The site on this DUF1642 domain-containing protein from Lactobacillaceae poses a problem of mixed chemistry. Its helices present aliphatic and aromatic side chains among charged ones, so a binder has to cover greasy surface without burying a charge that lacks a partner. Every structure and effect described here comes from computer prediction rather than measurement.

Target sequence: MPDDLPVIPMAAGDEIEIAKMRGQSIIELLEPLYSTDTLKTSQSVTGVWTWAVDHSDTFARAWLLGVWRVEETGEIVKLEAEK

Starting design, an 87-residue minibinder: SEAEAEALVAEYRRIVRANPGVVPRDVPKFFAAGANVYRVIMEESDDPALHRSLTRSFIRFARKQIAGARRFVREDRASGGKLPPPQ

A model of the two together, with the target as the first chain:
Amino acid sequence: MPDDLPVIPMAAGDEIEIAKMRGQSIIELLEPLYSTDTLKTSQSVTGVWTWAVDHSDTFARAWLLGVWRVEETGEIVKLEAEK
Amino acid sequence: SEAEAEALVAEYRRIVRANPGVVPRDVPKFFAAGANVYRVIMEESDDPALHRSLTRSFIRFARKQIAGARRFVREDRASGGKLPPPQ
Repeated sequence: MPDDLPVIPMAAGDEIEIAKMRGQSIIELLEPLYSTDTLKTSQSVTGVWTWAVDHSDTFARAWLLGVWRVEETGEIVKLEAEK
Repeated sequence: SEAEAEALVAEYRRIVRANPGVVPRDVPKFFAAGANVYRVIMEESDDPALHRSLTRSFIRFARKQIAGARRFVREDRASGGKLPPPQ
């Protein structure tokens, strides 16, 4: 299959990068905003959770593989191997 | 403990099923997404350290979600919900 990479929104990829840099679990990215939120001022964060909830298989695979295609641009992002 | 993770999934589902319409519709979707993410990664990775850390994270997540669901049920009962308070 010429394109086996998960295709995810740019904002979702940005959140994966941040979580990996902080050593956070992907599960922590999915905690509901409901009880903690004080939070984020960015609407893209809210949109990320809506997308991730509806596409959790794709979100999980992108996080696990560390490589994905950005939906908005078609560009491929590959995370650095963890040291 | 994966067994604890499974028990928490079952408990969450029981609470939501026992109280239809009480937990806001999007909230169970967050739980389902978290459970699905957990399942996919546990199936697709063989890394024991990842399995342990992900299981811990999922258990913490599931406990928070159960606490939230119980709060919704409690608030519903206080506002004249489906069942009287426990005897």

In the starting model, binder helix 2 runs across target Val53, Ser56, Ala60 and Trp63, while helix 3 covers target Ile27 and forms salt bridges with target Glu28 and Glu31. All replacements are in the binder. Each round modifies the current lead, initially this design, and is carried forward only if it ranks higher.

The p.Glu44Arg + p.Leu50Glu + p.Ser57Asn + p.Phe61Tyr change seems to hurt predicted binding badly. Binder Glu44 pairs with target Arg61, whereas Arg44 brings a like charge and rests against target Leu64 instead. Glu50 gives up most of the leucine's contact with target Trp63. Asn57 gains a hydrogen bond to target Ser25, and Tyr61 moves from target Ile27 and Glu31 to Tyr34. The lost charge pair and hydrophobic cover plausibly outweigh the gains.

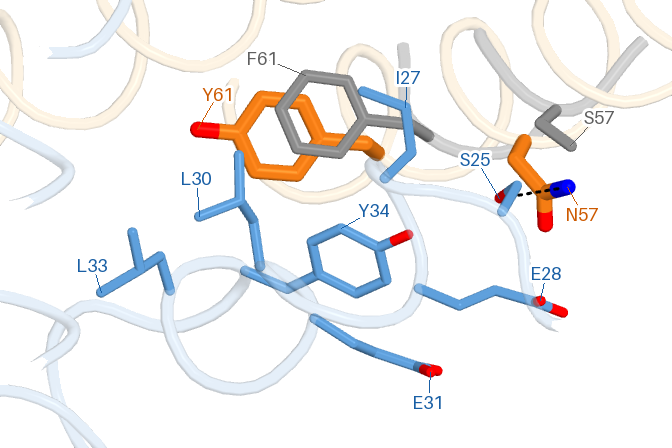
Binder p.Ser57Asn + p.Phe61Tyr near target Ser25, Ile27, Glu28 and Tyr34, with old side chains gray, new ones orange and target residues blue. Each close-up shows one of several predicted models, with close polar atoms joined by dashes; the discussion ignores those that don't recur across predictions.

Next to the current lead, the p.Ala33Phe + p.Val37Gly + p.Val40Leu + p.Arg71Tyr variant is predicted to bind far worse. It finds no reliable placement, so only the old contacts can guide an explanation. Glycine removes the binder side chain that meets target Ile26, Ile27, Ser56 and Ala60, and may loosen helix 2. Phe33 also puts a large ring where alanine sits against target Val53.

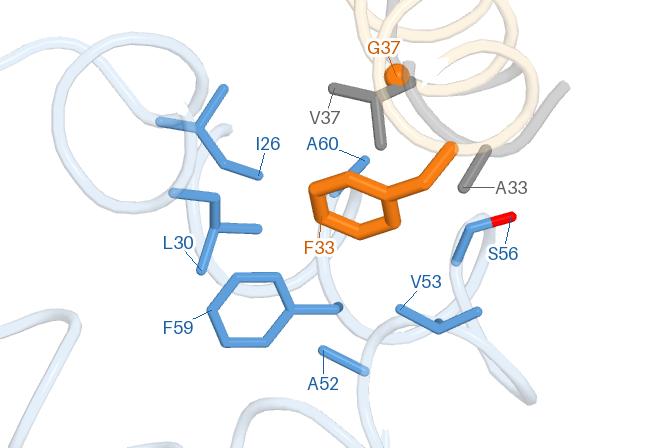
Binder p.Ala33Phe + p.Val37Gly beside target Ile26, Val53, Ser56 and Ala60.

The set p.Pro24Ser + p.Lys29Arg + p.Asn36Phe + p.Leu54Phe is likely a major setback, and the model cannot settle on a complex. Binder Phe36 cannot make the asparagine's hydrogen bonds to target Ser56 and Asp57, and Phe54 may be too bulky for the leucine's place against target Ile27.

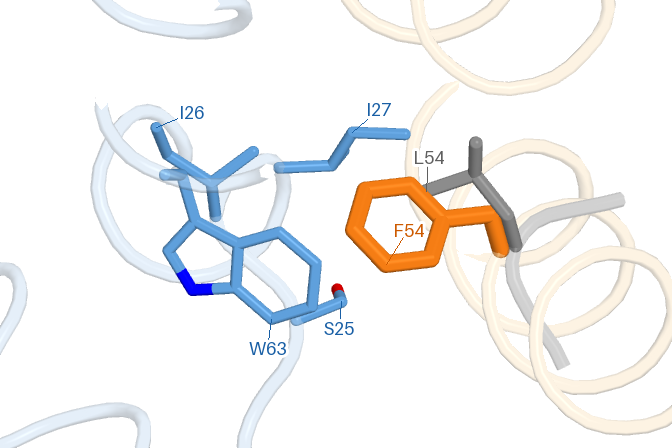
Binder p.Leu54Phe beside target Ile26, Ile27 and Trp63.

With p.Ala33Asn + p.Gly34Ala + p.Ile41Met + p.Ser45Val, the binder is expected to underperform the current lead by a wide margin. Its position on the target becomes uncertain. Asn33 brings a polar amide to nonpolar target Val53, and flexible Met41 replaces a branched side chain seated on target Ala60 and Trp63. Either could contribute.

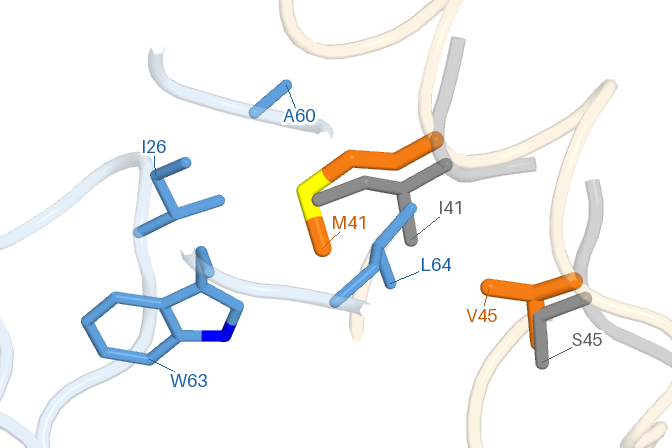
Binder p.Ile41Met + p.Ser45Val beside target Ala60, Trp63 and Leu64.

Once p.Val40Met + p.Leu50Ile + p.Phe61Arg + p.Gln65Phe is introduced, the modelled interaction weakens sharply. No dependable binding mode emerges. Binder Arg61 substitutes a charge for the ring covering target Ile27, and Met40 may crowd target Asp57 and Ala60, where the shorter valine fits.

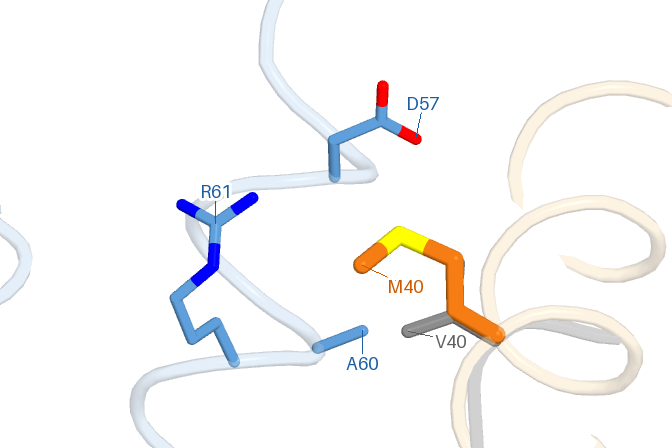
Binder p.Val40Met beside target Asp57, Ala60 and Arg61.

The p.Phe30Val + p.Val40Ser + p.Ile41Phe + p.Leu50His change appears to do heavy damage to predicted binding, again leaving the complex unresolved. All these binder positions make nonpolar contacts in the lead: Phe30 with target Val53, Val40 and Ile41 with target Ala60, and Leu50 with target Trp63. Altering size or polarity across that whole stretch probably spoils the fit.

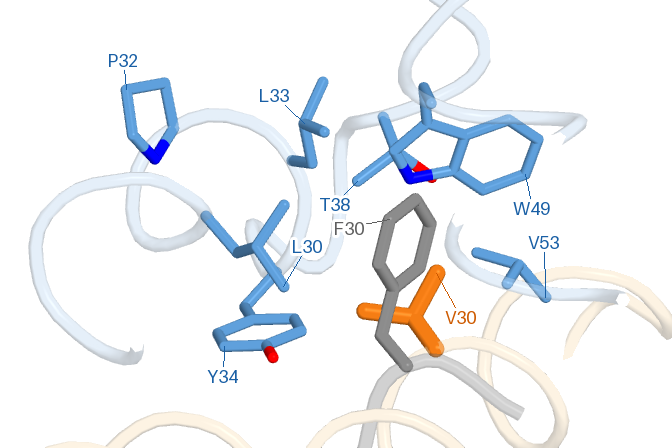
Binder p.Phe30Val near target Tyr34, Trp49 and Val53.

Compared with the current lead, the p.Ile41Leu + p.Ser57Ala + p.Arg60Leu + p.Phe72Val variant is computed to bind worse. Binder Leu41 keeps target Ala60 and Trp63 and adds Leu64. However, Leu60 forfeits the salt bridge to target Glu28, and Ala57 only grazes target Ile27. Binder Val37 and Leu54 also leave that isoleucine, although Phe58 reaches it. The cost seems to lie mainly around target Ile27 and Glu28.

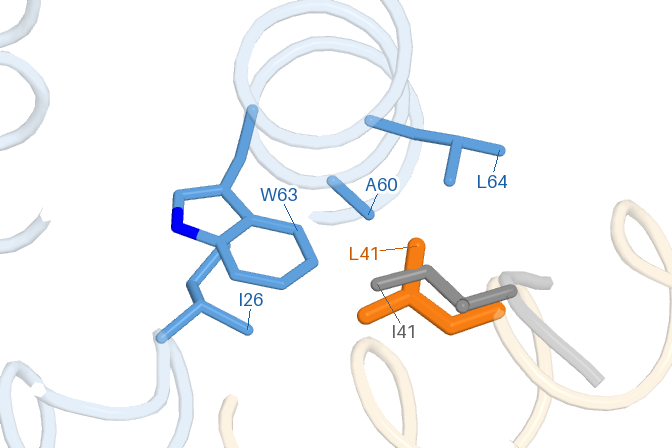
Binder p.Ile41Leu beside target Ala60, Trp63 and Leu64.

The combination p.Lys29Phe + p.Val40Thr + p.Ser57Asn + p.Phe58Met is probably a severe setback, with no trustworthy model of the complex. Binder Thr40 keeps valine's shape but brings a hydroxyl toward target Ala60, and Asn57 puts a larger polar group by target Ile27. The other positions have only glancing contacts, and the cause remains open.

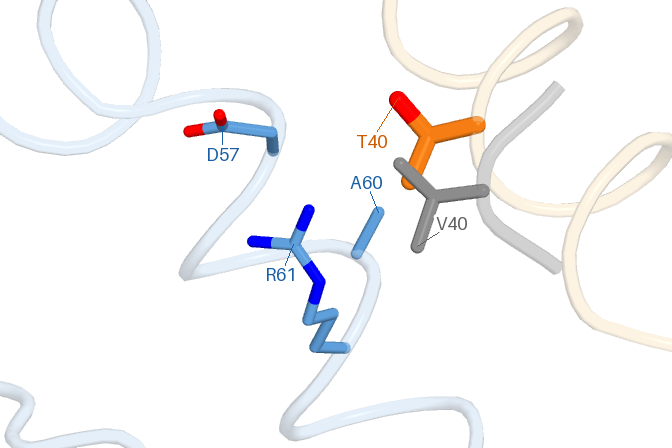
Binder p.Val40Thr beside target Asp57, Ala60 and Arg61.

Given p.Val27Glu + p.Phe30Asn + p.Ala33Leu + p.Val37Ala, the binder is predicted to outperform the current lead. Binder Glu27, at a previously unengaged position, hydrogen-bonds to target Tyr34. Asn30 trades the phenylalanine's contact with target Val53 for Tyr34 and Trp49, hydrogen-bonding to the latter. Leu33 extends from target Val53 to Leu30, Ala52 and Ser56, while Ala37 retains only target Ile26. Binder Asp26 and Lys29 now reach target Trp49 too. Growth at position 33 and shrinkage at 37 may together seat helix 2 better against these aromatics, but no replacement is tested alone. This variant becomes the lead.

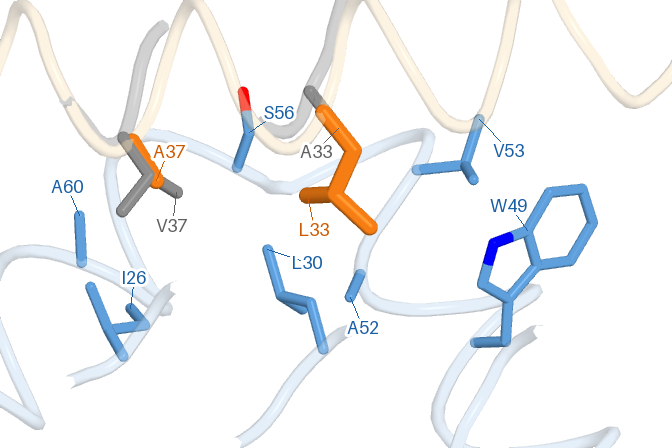
Binder p.Ala33Leu + p.Val37Ala among target Ile26, Leu30, Ala52, Val53 and Ser56.

After p.Asn30Ser + p.Ala37Leu + p.Glu44Met + p.Leu54Met is introduced, the predicted interaction weakens greatly. Binder Leu37 and Met54 both touch more of the target, and Ser30 still hydrogen-bonds to target Trp49. Yet binder positions 27 and 30 lose target Tyr34, and Met44 cannot form the salt bridge with target Arg61. The extra bulk may nudge helix 2 out of place, and the added nonpolar contact does not appear to compensate.

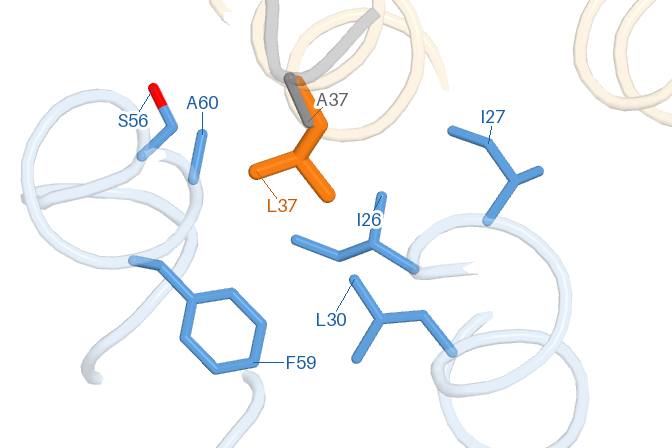
Binder p.Ala37Leu among target Ile26, Leu30, Ser56, Phe59 and Ala60.

The p.Asp26Tyr + p.Glu44Trp + p.Ser57Tyr + p.Phe58Tyr change seems to hurt computed binding severely, and no credible placement is found. Binder Trp44 removes the partner of target Arg61. Tyr57 is probably too large for the spot where serine touches target Ile27 and hydrogen-bonds to Glu28.

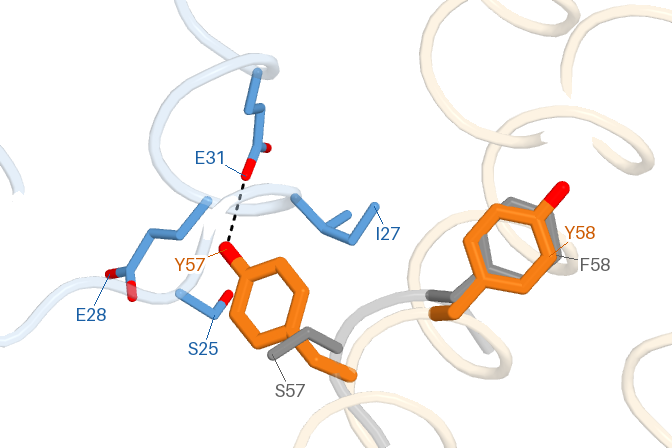
Binder p.Ser57Tyr + p.Phe58Tyr near target Ser25, Ile27, Glu28 and Glu31.

Next to the current lead, the p.Asp26Asn + p.Gly34Ala + p.Asn36Lys + p.Ile59Lys variant is predicted to bind better. Binder Asn26 keeps target Trp49 and adds Tyr34 and Thr38, perhaps because a neutral amide is easier to bury than a carboxylate. Ala34, like the glycine, only brushes target Ile27 and Leu30, but may steady the helix. Lys36 stays against target Ser56 without the asparagine's hydrogen bonds, which thus look dispensable here, and Lys59 makes no lasting contact. The whole set is carried forward.

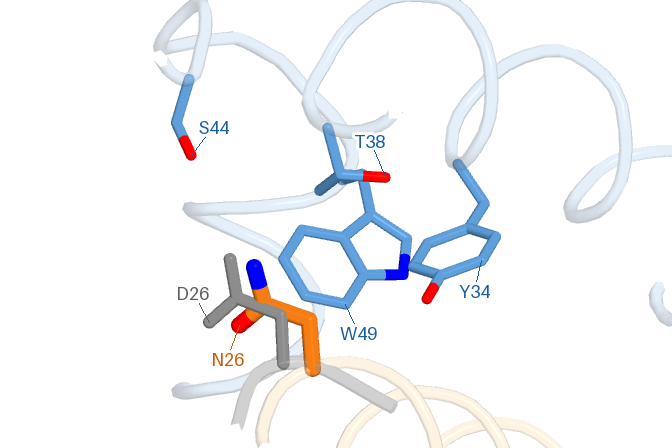
Binder p.Asp26Asn beside target Tyr34, Thr38 and Trp49.

The set p.Asn30Arg + p.Ala34Ser + p.Ala37Glu + p.Phe61Leu is likely a large setback, with the binder's position left in doubt. Arg30 replaces a compact amide nestled against target Tyr34 and Trp49, and Glu37 brings a charge to target Ile26. Both look poorly matched, and Leu61 may also cover less of target Ile27.

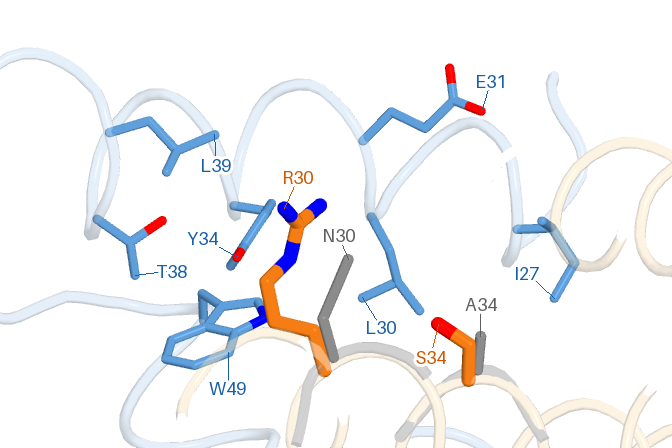
Binder p.Asn30Arg + p.Ala34Ser, overlaid on the earlier design's pose, near target Leu30, Tyr34 and Trp49.

Carrying p.Asn26Asp + p.Asn30Phe + p.Ala34Gly + p.Lys36Asn, the binder is expected to underperform the current lead. These replacements all restore starting residues. Binder Asp26 loses target Thr38, and Phe30 lies against target Leu30, Tyr34 and Trp49 but cannot hydrogen-bond to the tryptophan. Ala37 also leaves target Ile26. Asn36 regains its hydrogen bonds and binder Arg39 pairs with target Asp57, apparently without making up the difference.

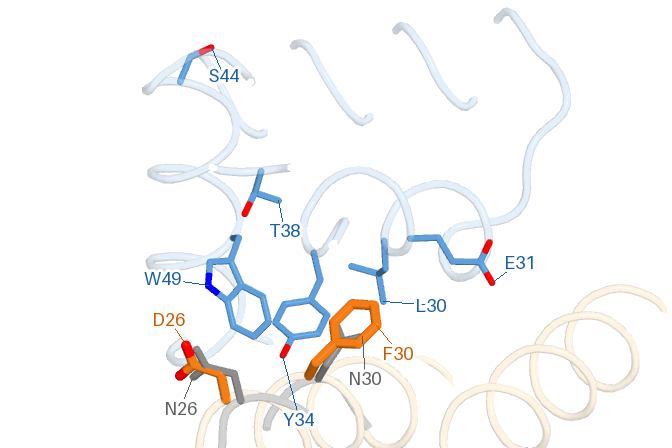
Binder p.Asn26Asp + p.Asn30Phe beside target Leu30, Tyr34, Thr38 and Trp49.

Once p.Leu33Phe + p.Ala34Val + p.Lys36Leu + p.Phe61Tyr is in place, the modelled interaction weakens drastically and no convincing complex forms. Binder Phe33 may overfill the leucine's space among target Leu30, Ala52, Val53 and Ser56, while branched Val34 is less suited to a helix than alanine. Both Phe33 and Tyr61 also appear in earlier unfavorable sets, though never alone.

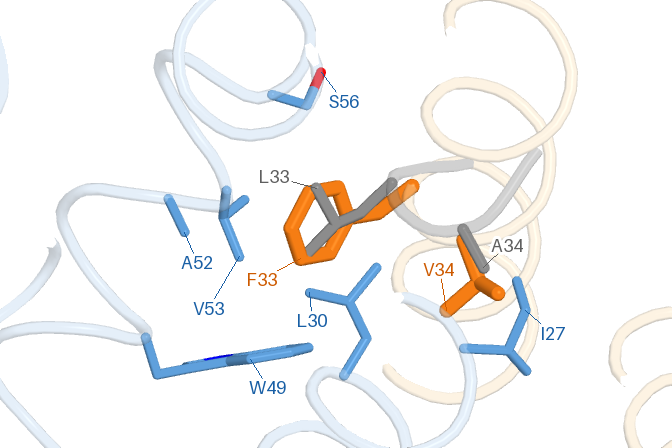
Binder p.Leu33Phe + p.Ala34Val near target Ile27, Leu30, Ala52 and Val53.

The p.Pro24Ser + p.Asn26Asp + p.Ala35Val + p.Gln87Arg change seems to hurt predicted binding greatly. Of these binder positions, only 26 steadily touches the target. Asp26 keeps target Trp49 but loses Tyr34 and Thr38, and binder Glu27 loses its hydrogen bond to target Tyr34. This supports the amide at 26, but an earlier lead tolerates aspartate there, so the contacts do not explain the size of the drop. Ser24 or Val35 may disturb the binder's own structure.

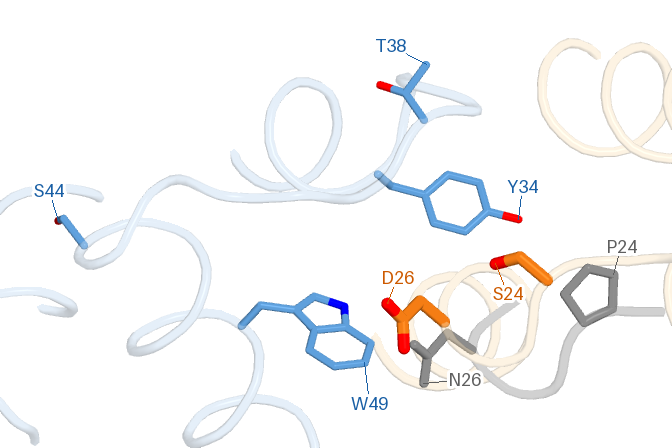
Binder p.Pro24Ser + p.Asn26Asp, with target Tyr34, Thr38 and Trp49.

The best design overall combines p.Val27Glu + p.Phe30Asn + p.Ala33Leu + p.Val37Ala with p.Asp26Asn + p.Gly34Ala + p.Asn36Lys + p.Ile59Lys. It is predicted to bind far better than the start, with a confidently modelled interface.

Final sequence: SEAEAEALVAEYRRIVRANPGVVPRNEPKNFALAAKAYRVIMEESDDPALHRSLTRSFKRFARKQIAGARRFVREDRASGGKLPPPQ

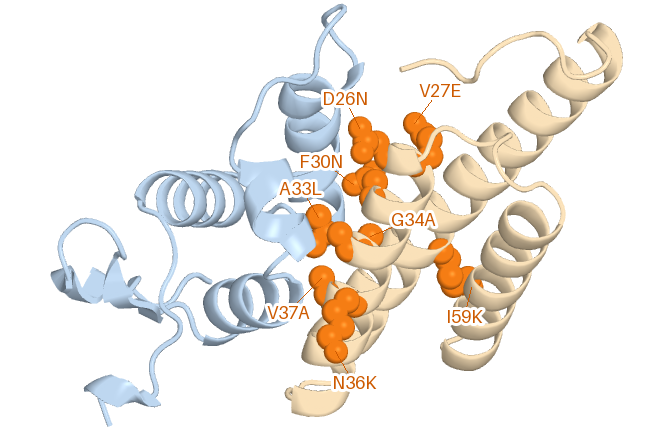
The final complex, with the target pale blue, the binder pale orange and side chains that differ from the start as orange spheres.

Because replacements always come in groups, the preferences at single positions are inferences. The predictions favor polar binder residues against the target's aromatic patch: Asn26 by Tyr34, Thr38 and Trp49, Glu27 hydrogen-bonded to Tyr34, and Asn30 hydrogen-bonded to Trp49. In the middle of binder helix 2 they favor leucine at 33, against target Leu30, Ala52 and Val53, with small alanines at 34 and 37.

Further along, they favor keeping binder Val40 and Ile41 on target Ala60, Leu50 on target Trp63, and an acid at 44 opposite target Arg61. Target Ile27 is best covered by binder Leu54, Phe58 and Phe61, with a small serine at 57. The predictions argue against an aromatic ring at binder position 33, bulk or charge at 37, polar residues at 40 and 50, and extra nonpolar contact gained at the expense of the bonds to target Tyr34 and Arg61.